User: The target is a DUF7673 domain-containing protein from Acinetobacter.

Target sequence: MFQRLNQEESFKQDAQAKGVPILKRLVEVAKSDTGQSLVVRKFLLGCYDGQRFPFDLTDFRQLDLNLFQDCMAILAMDRSPTREVHEYLDGPEYKGLVNGGALFEQWAKTVKNFSSTD

Starting minibinder sequence: SESEEAVIDALERARRLIARVPEDDDAGLQRILARFLRIARGLPPEYGELLERVATSRVQQEKLRRRRRRRR

The predicted pose of the binder on its target:
């Protein structure tokens, strides 16, 4: 029990330490208008709110290997989260002027037409 | 060891207490965390640091889970 507790906590801390800089890199990728940028944007929206933005896992096949590996690092960090993915963008590294929630909601407008209603 | 058992026992009690806090009572979650941080300071450093990290993480995860449920 205690050894497993240590191992799980170590995994979480390592995943967060590696994942936060990767998340910020992926956010910059998601701002572009390329096909891979759209996949990354949809992936991050899925982490943000999976009920509003279901993510098609086969879209990962469109990503270069490094971008796919970056997405896997985000999932490792978000497995047992203490913050929402957008909340990491509210810090001084984005000059405090970036509202992560506002950014993700702006992205939501660009992709919401694939969501089925009714 | 006795210190390992103390950490495990404290976290099990924290889990049970967290489960009893009303859904909209974030202050109650913080009071539970403060209680277990005090317990952690009474343990040898290696064990106290682990208890502190895990208890903090669990309270933060529970707050996040409750916010996501309310969003829906």
């Amino acid at each position: 029990m205690f050894q497993r507790l240590n191992q799980e906590e170590s995994f979480k801390q390592d995943a967060q330490a590696k994942g936060v800089p990767i998340l910020k890199r992926l956010v910059e990728v998601a701002k572009s208008d390329t096909g891979q940028s759209l996949v990354v944007r949809k992936f991050l929206l899925g982490c943000y709110d999976g009920q509003r933005f279901p993510f098609d896992l086969t879209d990962f096949r469109q990503l270069d290997l490094n971008l796919f590996q970056d997405c896997m690092a985000i999932l490792a960090m978000d497995r047992s989260p203490t913050r929402e993915v957008h909340e990491y963008l509210d810090g001084p590294e984005y000059k405090g002027l970036v509202n992560g929630g506002a950014l993700f909601e702006q992205w939501a407008k660009t992709v919401k037409n694939f969501s089925s209603t009714d | 060891s006795e210190s390992e058992e103390a950490v495990i026992d404290a976290l099990e009690r924290a889990r049970r207490l967290i489960a009893r806090v009303p859904e909209d009572d974030d202050a109650g979650l913080q009071r539970i965390l403060a209680r277990f941080l005090r317990i952690a300071r009474g343990l040898p450093p290696e064990y106290g640091e682990l208890l502190e990290r895990v208890a903090t993480s669990r309270v933060q995860q529970e707050k996040l889970r409750r916010r996501r449920r309310r969003r829906r």

Reply: All structures and binding outcomes here are computer predictions, not measurements.

User: Do the binder substitutions p.Glu4Gln, p.Arg68Tyr and p.Arg72Asp together impair binding?

Reply: Yes, predicted binding is severely impaired, with no reliable pose. In the starting design, Glu4 rests on target Phe2, while Arg68 and Arg72 form salt bridges with target Glu84 and Asp49. Stripping positive charge from beside these acids plausibly hurts, though no substitution is tested alone. The starting design remains the incumbent, the best so far.

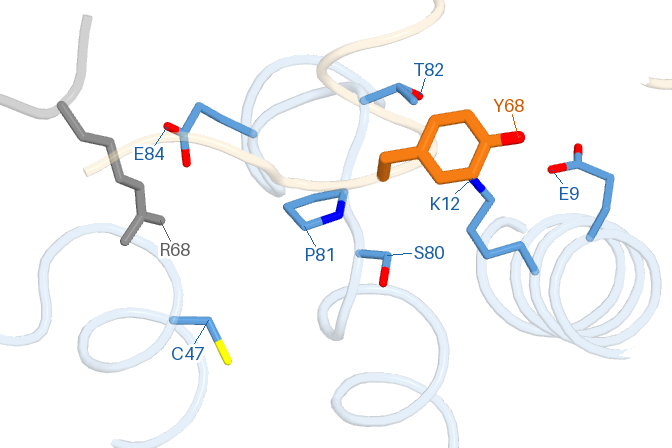
p.Arg68Tyr overlaid on the earlier pose near target Cys47 and Glu84, with the old side chain gray, the new one orange and target residues blue. Here and below, any dashes link polar atoms that lie close in one sampled model; the text counts only contacts that most of the models share.

User: Is binding enhanced by p.Ser57Arg?

Reply: Yes, it is predicted to be enhanced. Ser57, in the binder's third helix, only grazes target Lys12 and Thr82. Arginine reaches far enough to form a salt bridge with target Glu9 and a hydrogen bond to the backbone of target Ser80, apparently outweighing the like charge of nearby Lys12. This variant becomes the incumbent.

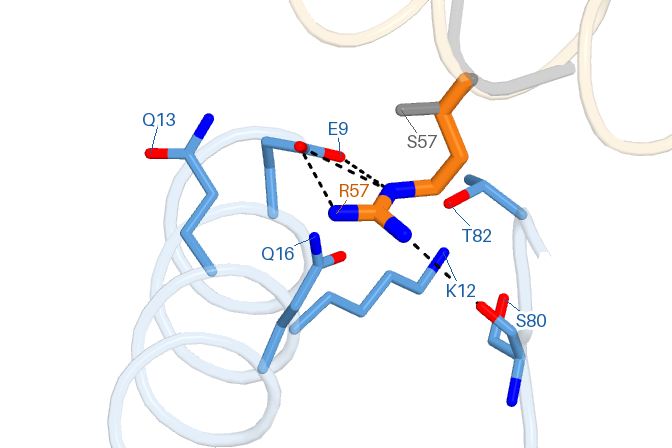
p.Ser57Arg with target Glu9, Lys12, Ser80 and Thr82.

User: Gain, loss or no change from p.Leu50Pro with p.Arg53Lys?

Reply: A large predicted loss, leaving no dependable pose. The incumbent's Leu50 lies against target Phe2, Asn6 and Glu9, and its Arg53 against Glu9 and Gln13. Proline lacks the backbone hydrogen a helix needs, so it is the likelier culprit, although the lysine may contribute.

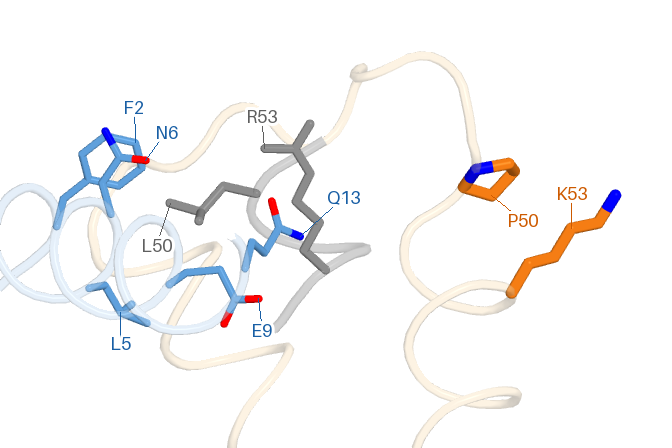
p.Leu50Pro and p.Arg53Lys overlaid on the earlier pose, beside target Phe2, Asn6, Glu9 and Gln13.

User: What is your verdict on p.Glu4Met, p.Arg53Lys and p.Leu64Ile: help, hindrance or neither?

Reply: A major hindrance in the prediction. Met4 adds contact with target Met1, and Lys53 a hydrogen bond to target Gln13. However, Ile64 loses leucine's contact with target Glu84, binder Val7 leaves target Phe2, and binder Gln61 gives up its hydrogen bonds to target Ser80. Local gains may be costing the wider fit.

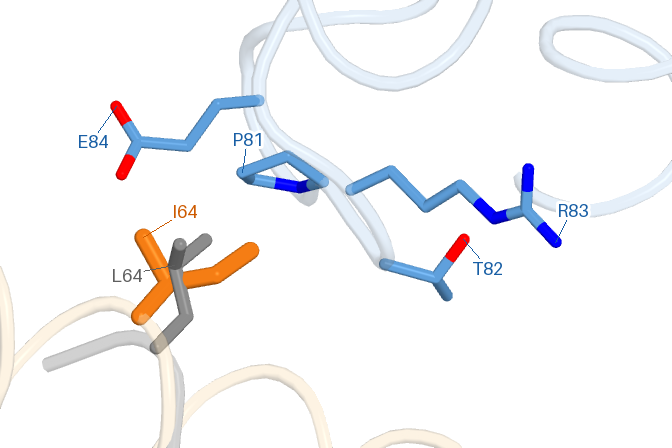
p.Leu64Ile beside target Pro81, Thr82, Arg83 and Glu84.

User: Is binding diminished with p.Glu4Ser, p.Leu50Val and p.Gln61Ser?

Reply: Yes, predicted binding falls sharply, and the binder cannot be placed with confidence. All three side chains get shorter. That could weaken the packing of binder positions 4 and 50 on target Phe2, and remove Gln61's hydrogen bonds to target Ser80 and Pro81.

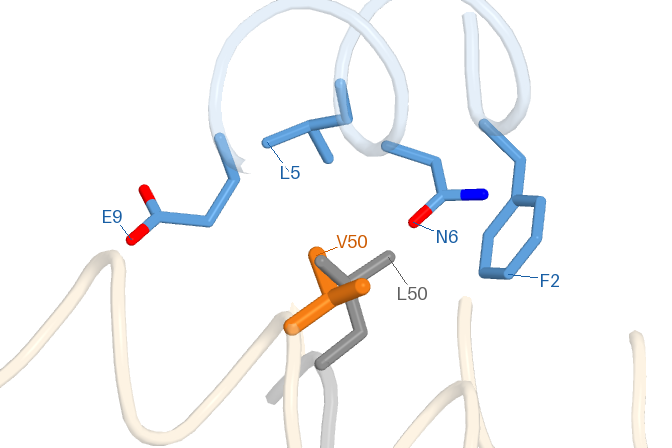
p.Leu50Val overlaid on the earlier pose, near target Phe2, Leu5, Asn6 and Glu9.

User: Does p.Arg13Gly impair binding?

Reply: No, predicted binding is left about as it was. Position 13 sits in the binder's first helix, and neither residue makes lasting contact with the target, which probably explains the indifference. The incumbent keeps Arg13.

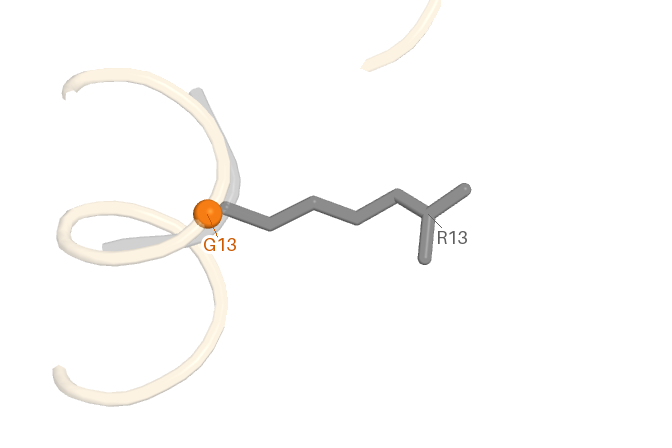
p.Arg13Gly, with no target residue close enough to be drawn.

User: Is binding enhanced by p.Glu4Gln, p.Arg57Tyr and p.Leu64Glu?

Reply: No, it is predicted to be greatly diminished, with no trustworthy pose. Tyrosine cannot reproduce Arg57's salt bridge with target Glu9, and Glu64 would put an acid where leucine packs beside target Glu84. Either could hurt, as could altering binder Glu4 next to target Phe2.

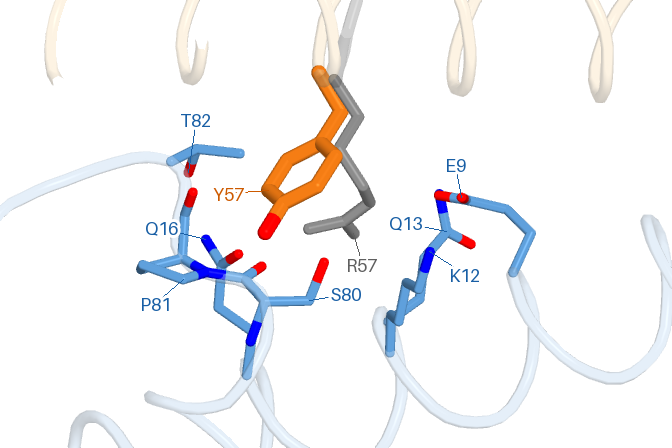
p.Arg57Tyr overlaid on the earlier pose, near target Glu9, Lys12 and Ser80.

User: Gain, loss or no change from p.Glu4Leu alone?

Reply: A large predicted loss, and no convincing pose emerges. Glu4 packs against target Phe2, a ring that leucine would seem to suit, so the contacts do not explain this. The position is evidently sensitive, and may have contributed to the earlier losses that involved it.

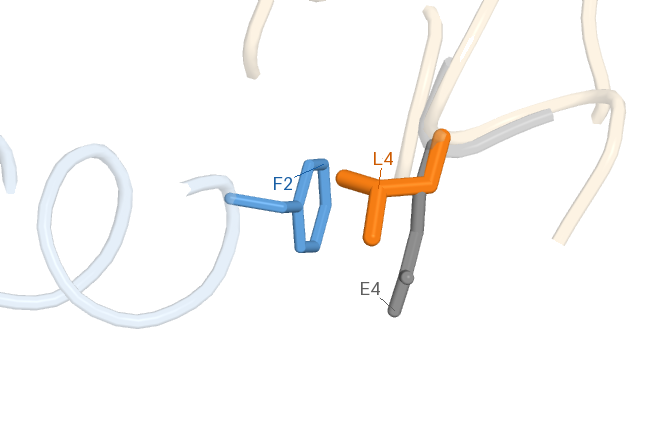
p.Glu4Leu overlaid on the earlier pose, beside target Phe2.

User: Are p.Leu50Glu, p.Val54Glu and p.Arg67Val a help, a hindrance or neither?

Reply: A serious hindrance to modelled binding, with the pose left uncertain. Binder Leu50 and Val54 pack on target Glu9 and on Phe2 and Leu5, respectively. Glutamates there would bring charge to a nonpolar patch and probably repel Glu9. Valine also cannot keep Arg67's salt bridge with target Glu87.

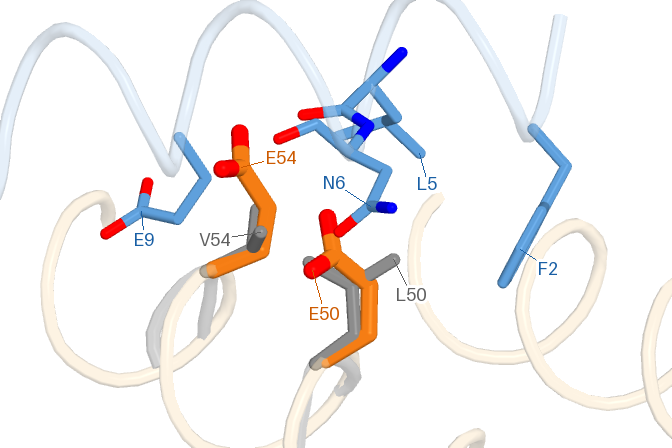
p.Leu50Glu and p.Val54Glu overlaid on the earlier pose, near target Phe2, Leu5 and Glu9.

User: Is binding diminished with p.Ile8Val, p.Gln60Leu and p.Leu64Val?

Reply: No, predicted binding is enhanced. Val8 retains isoleucine's contacts with target Met1 and Phe2. Leu60 offers target Thr82 a more nonpolar partner than glutamine, and Val64 stays on target Thr82, Arg83 and Glu84 while releasing Pro81. Binder Arg71 gains a salt bridge with Glu84, and Arg68 a hydrogen bond to the backbone of target Cys47. The helix may be seating better, but credit cannot be divided. All three substitutions enter the incumbent.

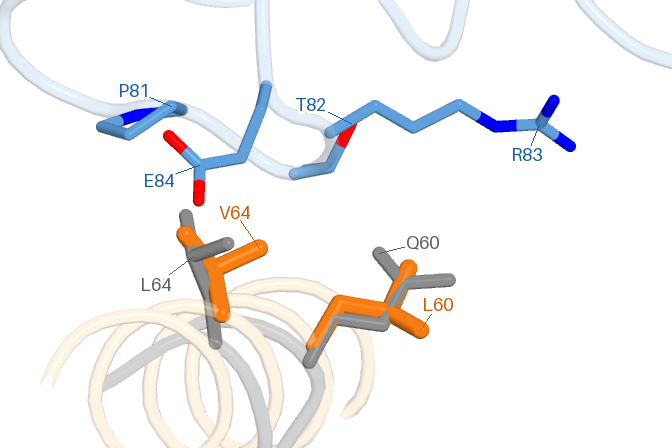
p.Leu64Val and p.Gln60Leu against target Pro81, Thr82, Arg83 and Glu84.

User: Do p.Leu11Phe, p.Arg57Pro and p.Arg72Glu impair binding?

Reply: Yes, predicted binding is badly impaired, and no pose is credible. Proline removes Arg57's links to target Glu9 and Ser80 and probably distorts the helix. Binder Leu11 only brushes target Leu5, and Arg72 target Asp49 and Gln51, though added bulk or reversed charge could still interfere.

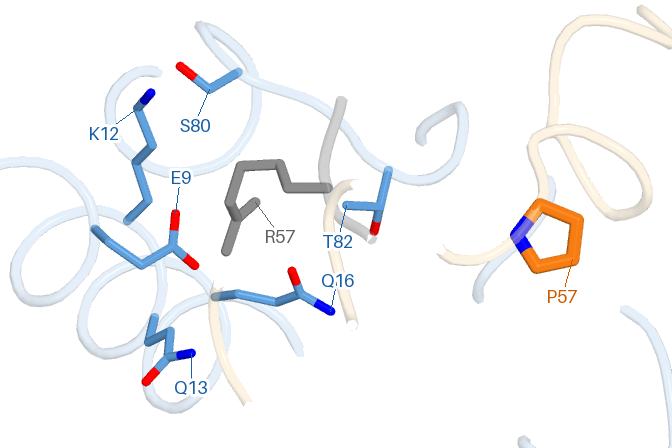
p.Arg57Pro overlaid on the earlier pose, near target Glu9, Ser80 and Thr82.

User: Is binding enhanced by p.Leu50Phe, p.Arg57Leu and p.Arg67Lys?

Reply: No, it is strongly diminished in the prediction. Phe50 extends leucine's packing to target Leu5, and Lys67 preserves the salt bridge with target Glu87. Leu57, however, hardly reaches the target, forfeiting arginine's bonds to Glu9 and Ser80. That is the most visible damage, although this variant does not isolate it.

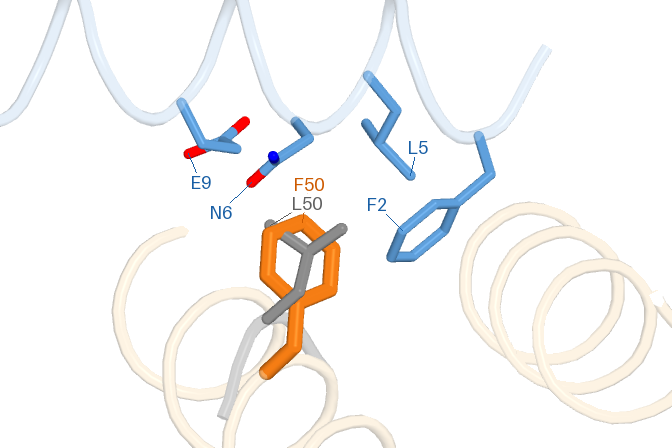
p.Leu50Phe among target Phe2, Leu5, Asn6 and Glu9.

User: Gain, loss or no change from p.Leu11Val with p.Arg65Ala?

Reply: A predicted gain. Val11 packs against target Leu5, which leucine only skimmed, suggesting that the compact side chain fits better. Binder position 65 has no stable target contact before or after, though an indirect effect is possible. Binder Arg72 also gains a hydrogen bond to target Gln51, while Gln61 loses one to target Ser80. The incumbent takes both substitutions.

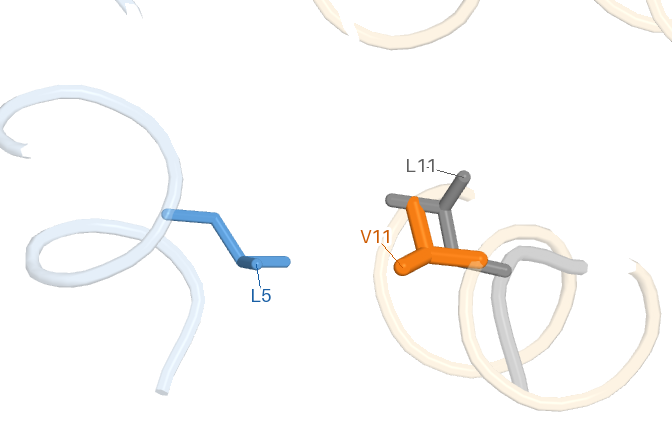
p.Leu11Val beside target Leu5.

User: Your verdict on p.Arg53Gln, p.Arg68Phe and p.Arg72Lys: help, hindrance or neither?

Reply: A hindrance to predicted binding. Phe68 loses arginine's salt bridge with target Glu84 and scarcely meets it. Lys72 still touches target Gln51 but drops the hydrogen bond, and Gln53 keeps target Glu9 but leaves Gln13. The lost polar bonds near the binder's C-terminus are a plausible cause.

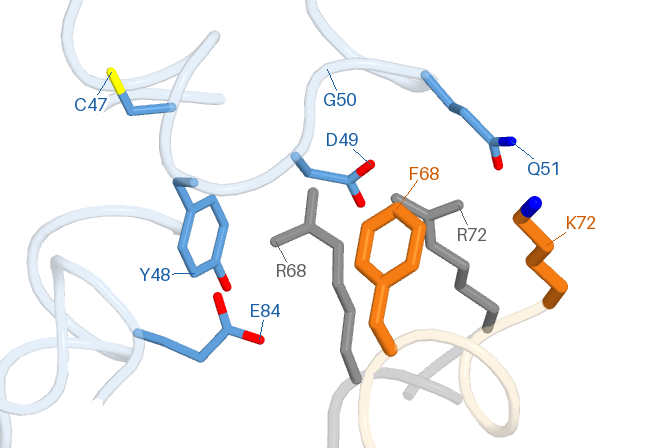
p.Arg68Phe and p.Arg72Lys near target Asp49, Gln51 and Glu84.

User: Is binding diminished by p.Gln61Glu?

Reply: No, predicted binding is essentially undiminished. Glu61 stays against target Ser80 and lets go of Pro81, which binder Val64 picks up. Glutamine makes no hydrogen bond to the target in the incumbent, so a similarly sized acid probably has little to disrupt. The substitution is not adopted.

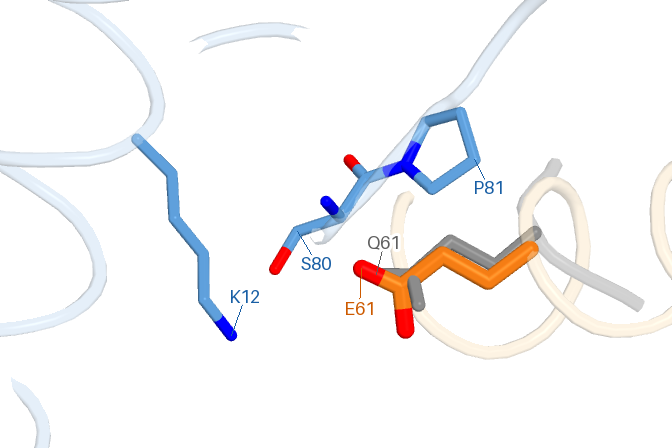
p.Gln61Glu near target Lys12, Ser80 and Pro81.

User: Does p.Leu60Asp impair binding?

Reply: Yes, modelled binding is heavily impaired, with no well-defined pose. Leu60 packs on target Thr82, as glutamine did before it. Aspartate is shorter, charged and less comfortable in a helix, so it probably cannot maintain that contact.

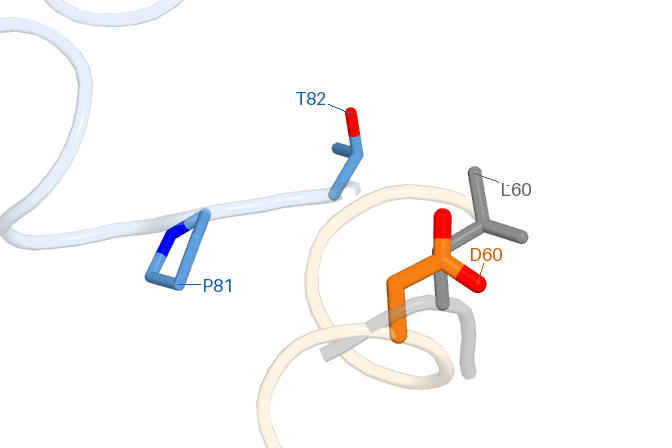
p.Leu60Asp overlaid on the earlier pose, beside target Pro81 and Thr82.

User: Is binding enhanced by p.Val8Ala, p.Val11Ala and p.Leu60Ile?

Reply: No, predicted binding is much diminished. Ala8 keeps target Met1 but loses Phe2, while Ala11 and Ile60 still touch target Leu5 and Thr82, respectively. Thinner packing on the target's N-terminal residues may be responsible, or isoleucine's different branching. A new salt bridge from binder Arg68 to target Asp78 does not compensate.

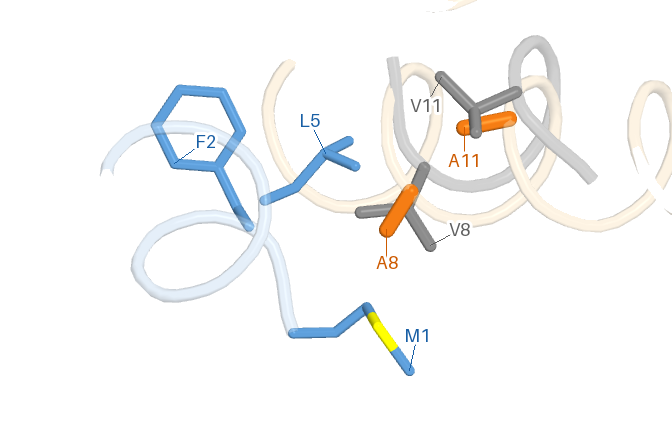
p.Val8Ala and p.Val11Ala facing target Met1, Phe2 and Leu5.

User: Gain, loss or no change from p.Arg53Ala, p.Val54Ile and p.Gln61Glu?

Reply: A predicted gain. Ala53 keeps target Glu9 while leaving Gln13, and Ile54 sets a larger side chain against Glu9. Glu61 again retains target Ser80 and cedes Pro81 to binder Val64. Farther along, binder Arg67 and Arg68 gain salt bridges with target Glu84 and Asp78, respectively. Since p.Gln61Glu alone changes little, the benefit probably involves position 53 or 54, or the combination. This variant becomes the incumbent.

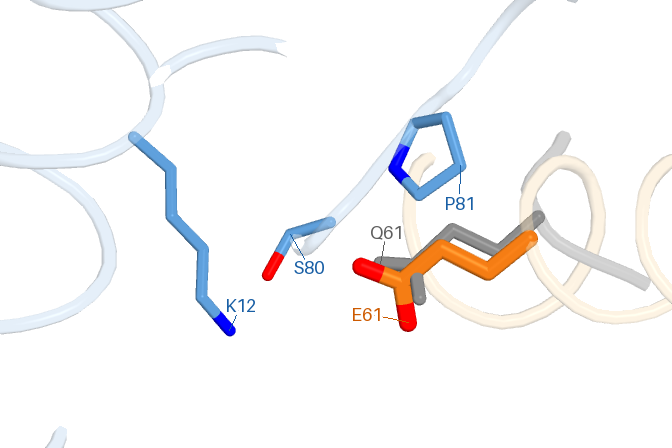
p.Gln61Glu near target Lys12, Ser80 and Pro81.

User: Which design is best overall?

Reply: This last incumbent, which has a confidently modelled interface and is predicted to bind far better than the start. It carries p.Ile8Val, p.Leu11Val, p.Arg53Ala, p.Val54Ile, p.Ser57Arg, p.Gln60Leu, p.Gln61Glu, p.Leu64Val and p.Arg65Ala.

Final sequence: SESEEAVVDAVERARRLIARVPEDDDAGLQRILARFLRIARGLPPEYGELLEAIATRRVLEEKVARRRRRRR

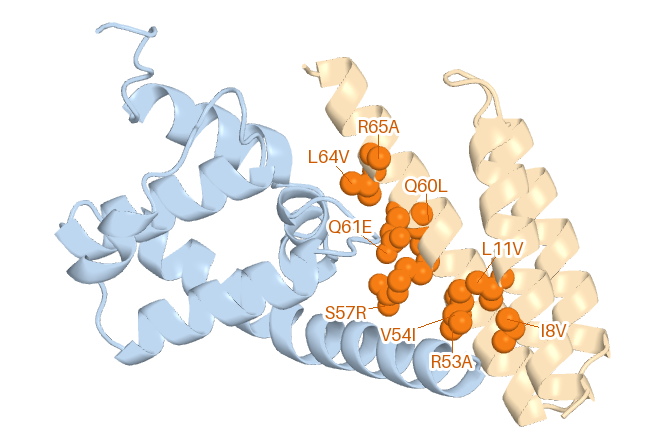
The final complex, with the target pale blue, the binder pale orange and side chains that differ from the start as orange spheres.

User: What does this target want from a binder?

Reply: The predictions favor close packing on target Met1, Phe2 and Leu5, supplied by binder Val7, Val8, Val11, Tyr47 and Leu50. They also favor keeping binder Glu4, since every variant replacing it fares far worse.

In the middle of the interface, they favor binder Arg57, which links target Glu9 to the Ser80 backbone and is the only substitution to help when tried alone. Around it, the best design uses nonpolar side chains: Ala53 and Ile54 on target Glu9, Leu60 on Thr82, and Val64 on Pro81, Arg83 and Glu84. Binder position 61 accepts glutamine or glutamate.

Toward the binder's C-terminus, they favor positive charge, with Arg67, Arg68 and Arg71 engaging the acidic patch of target Asp78, Glu84 and Glu87, and Arg72 resting on Gln51.

They disfavor leucine at binder position 4 and aspartate at 60. With less certainty, because these come only in combinations, they also disfavor prolines in the third helix, acids at 50, 54, 64 or 72, alanines at 8 and 11, and replacing Arg57 or Arg68.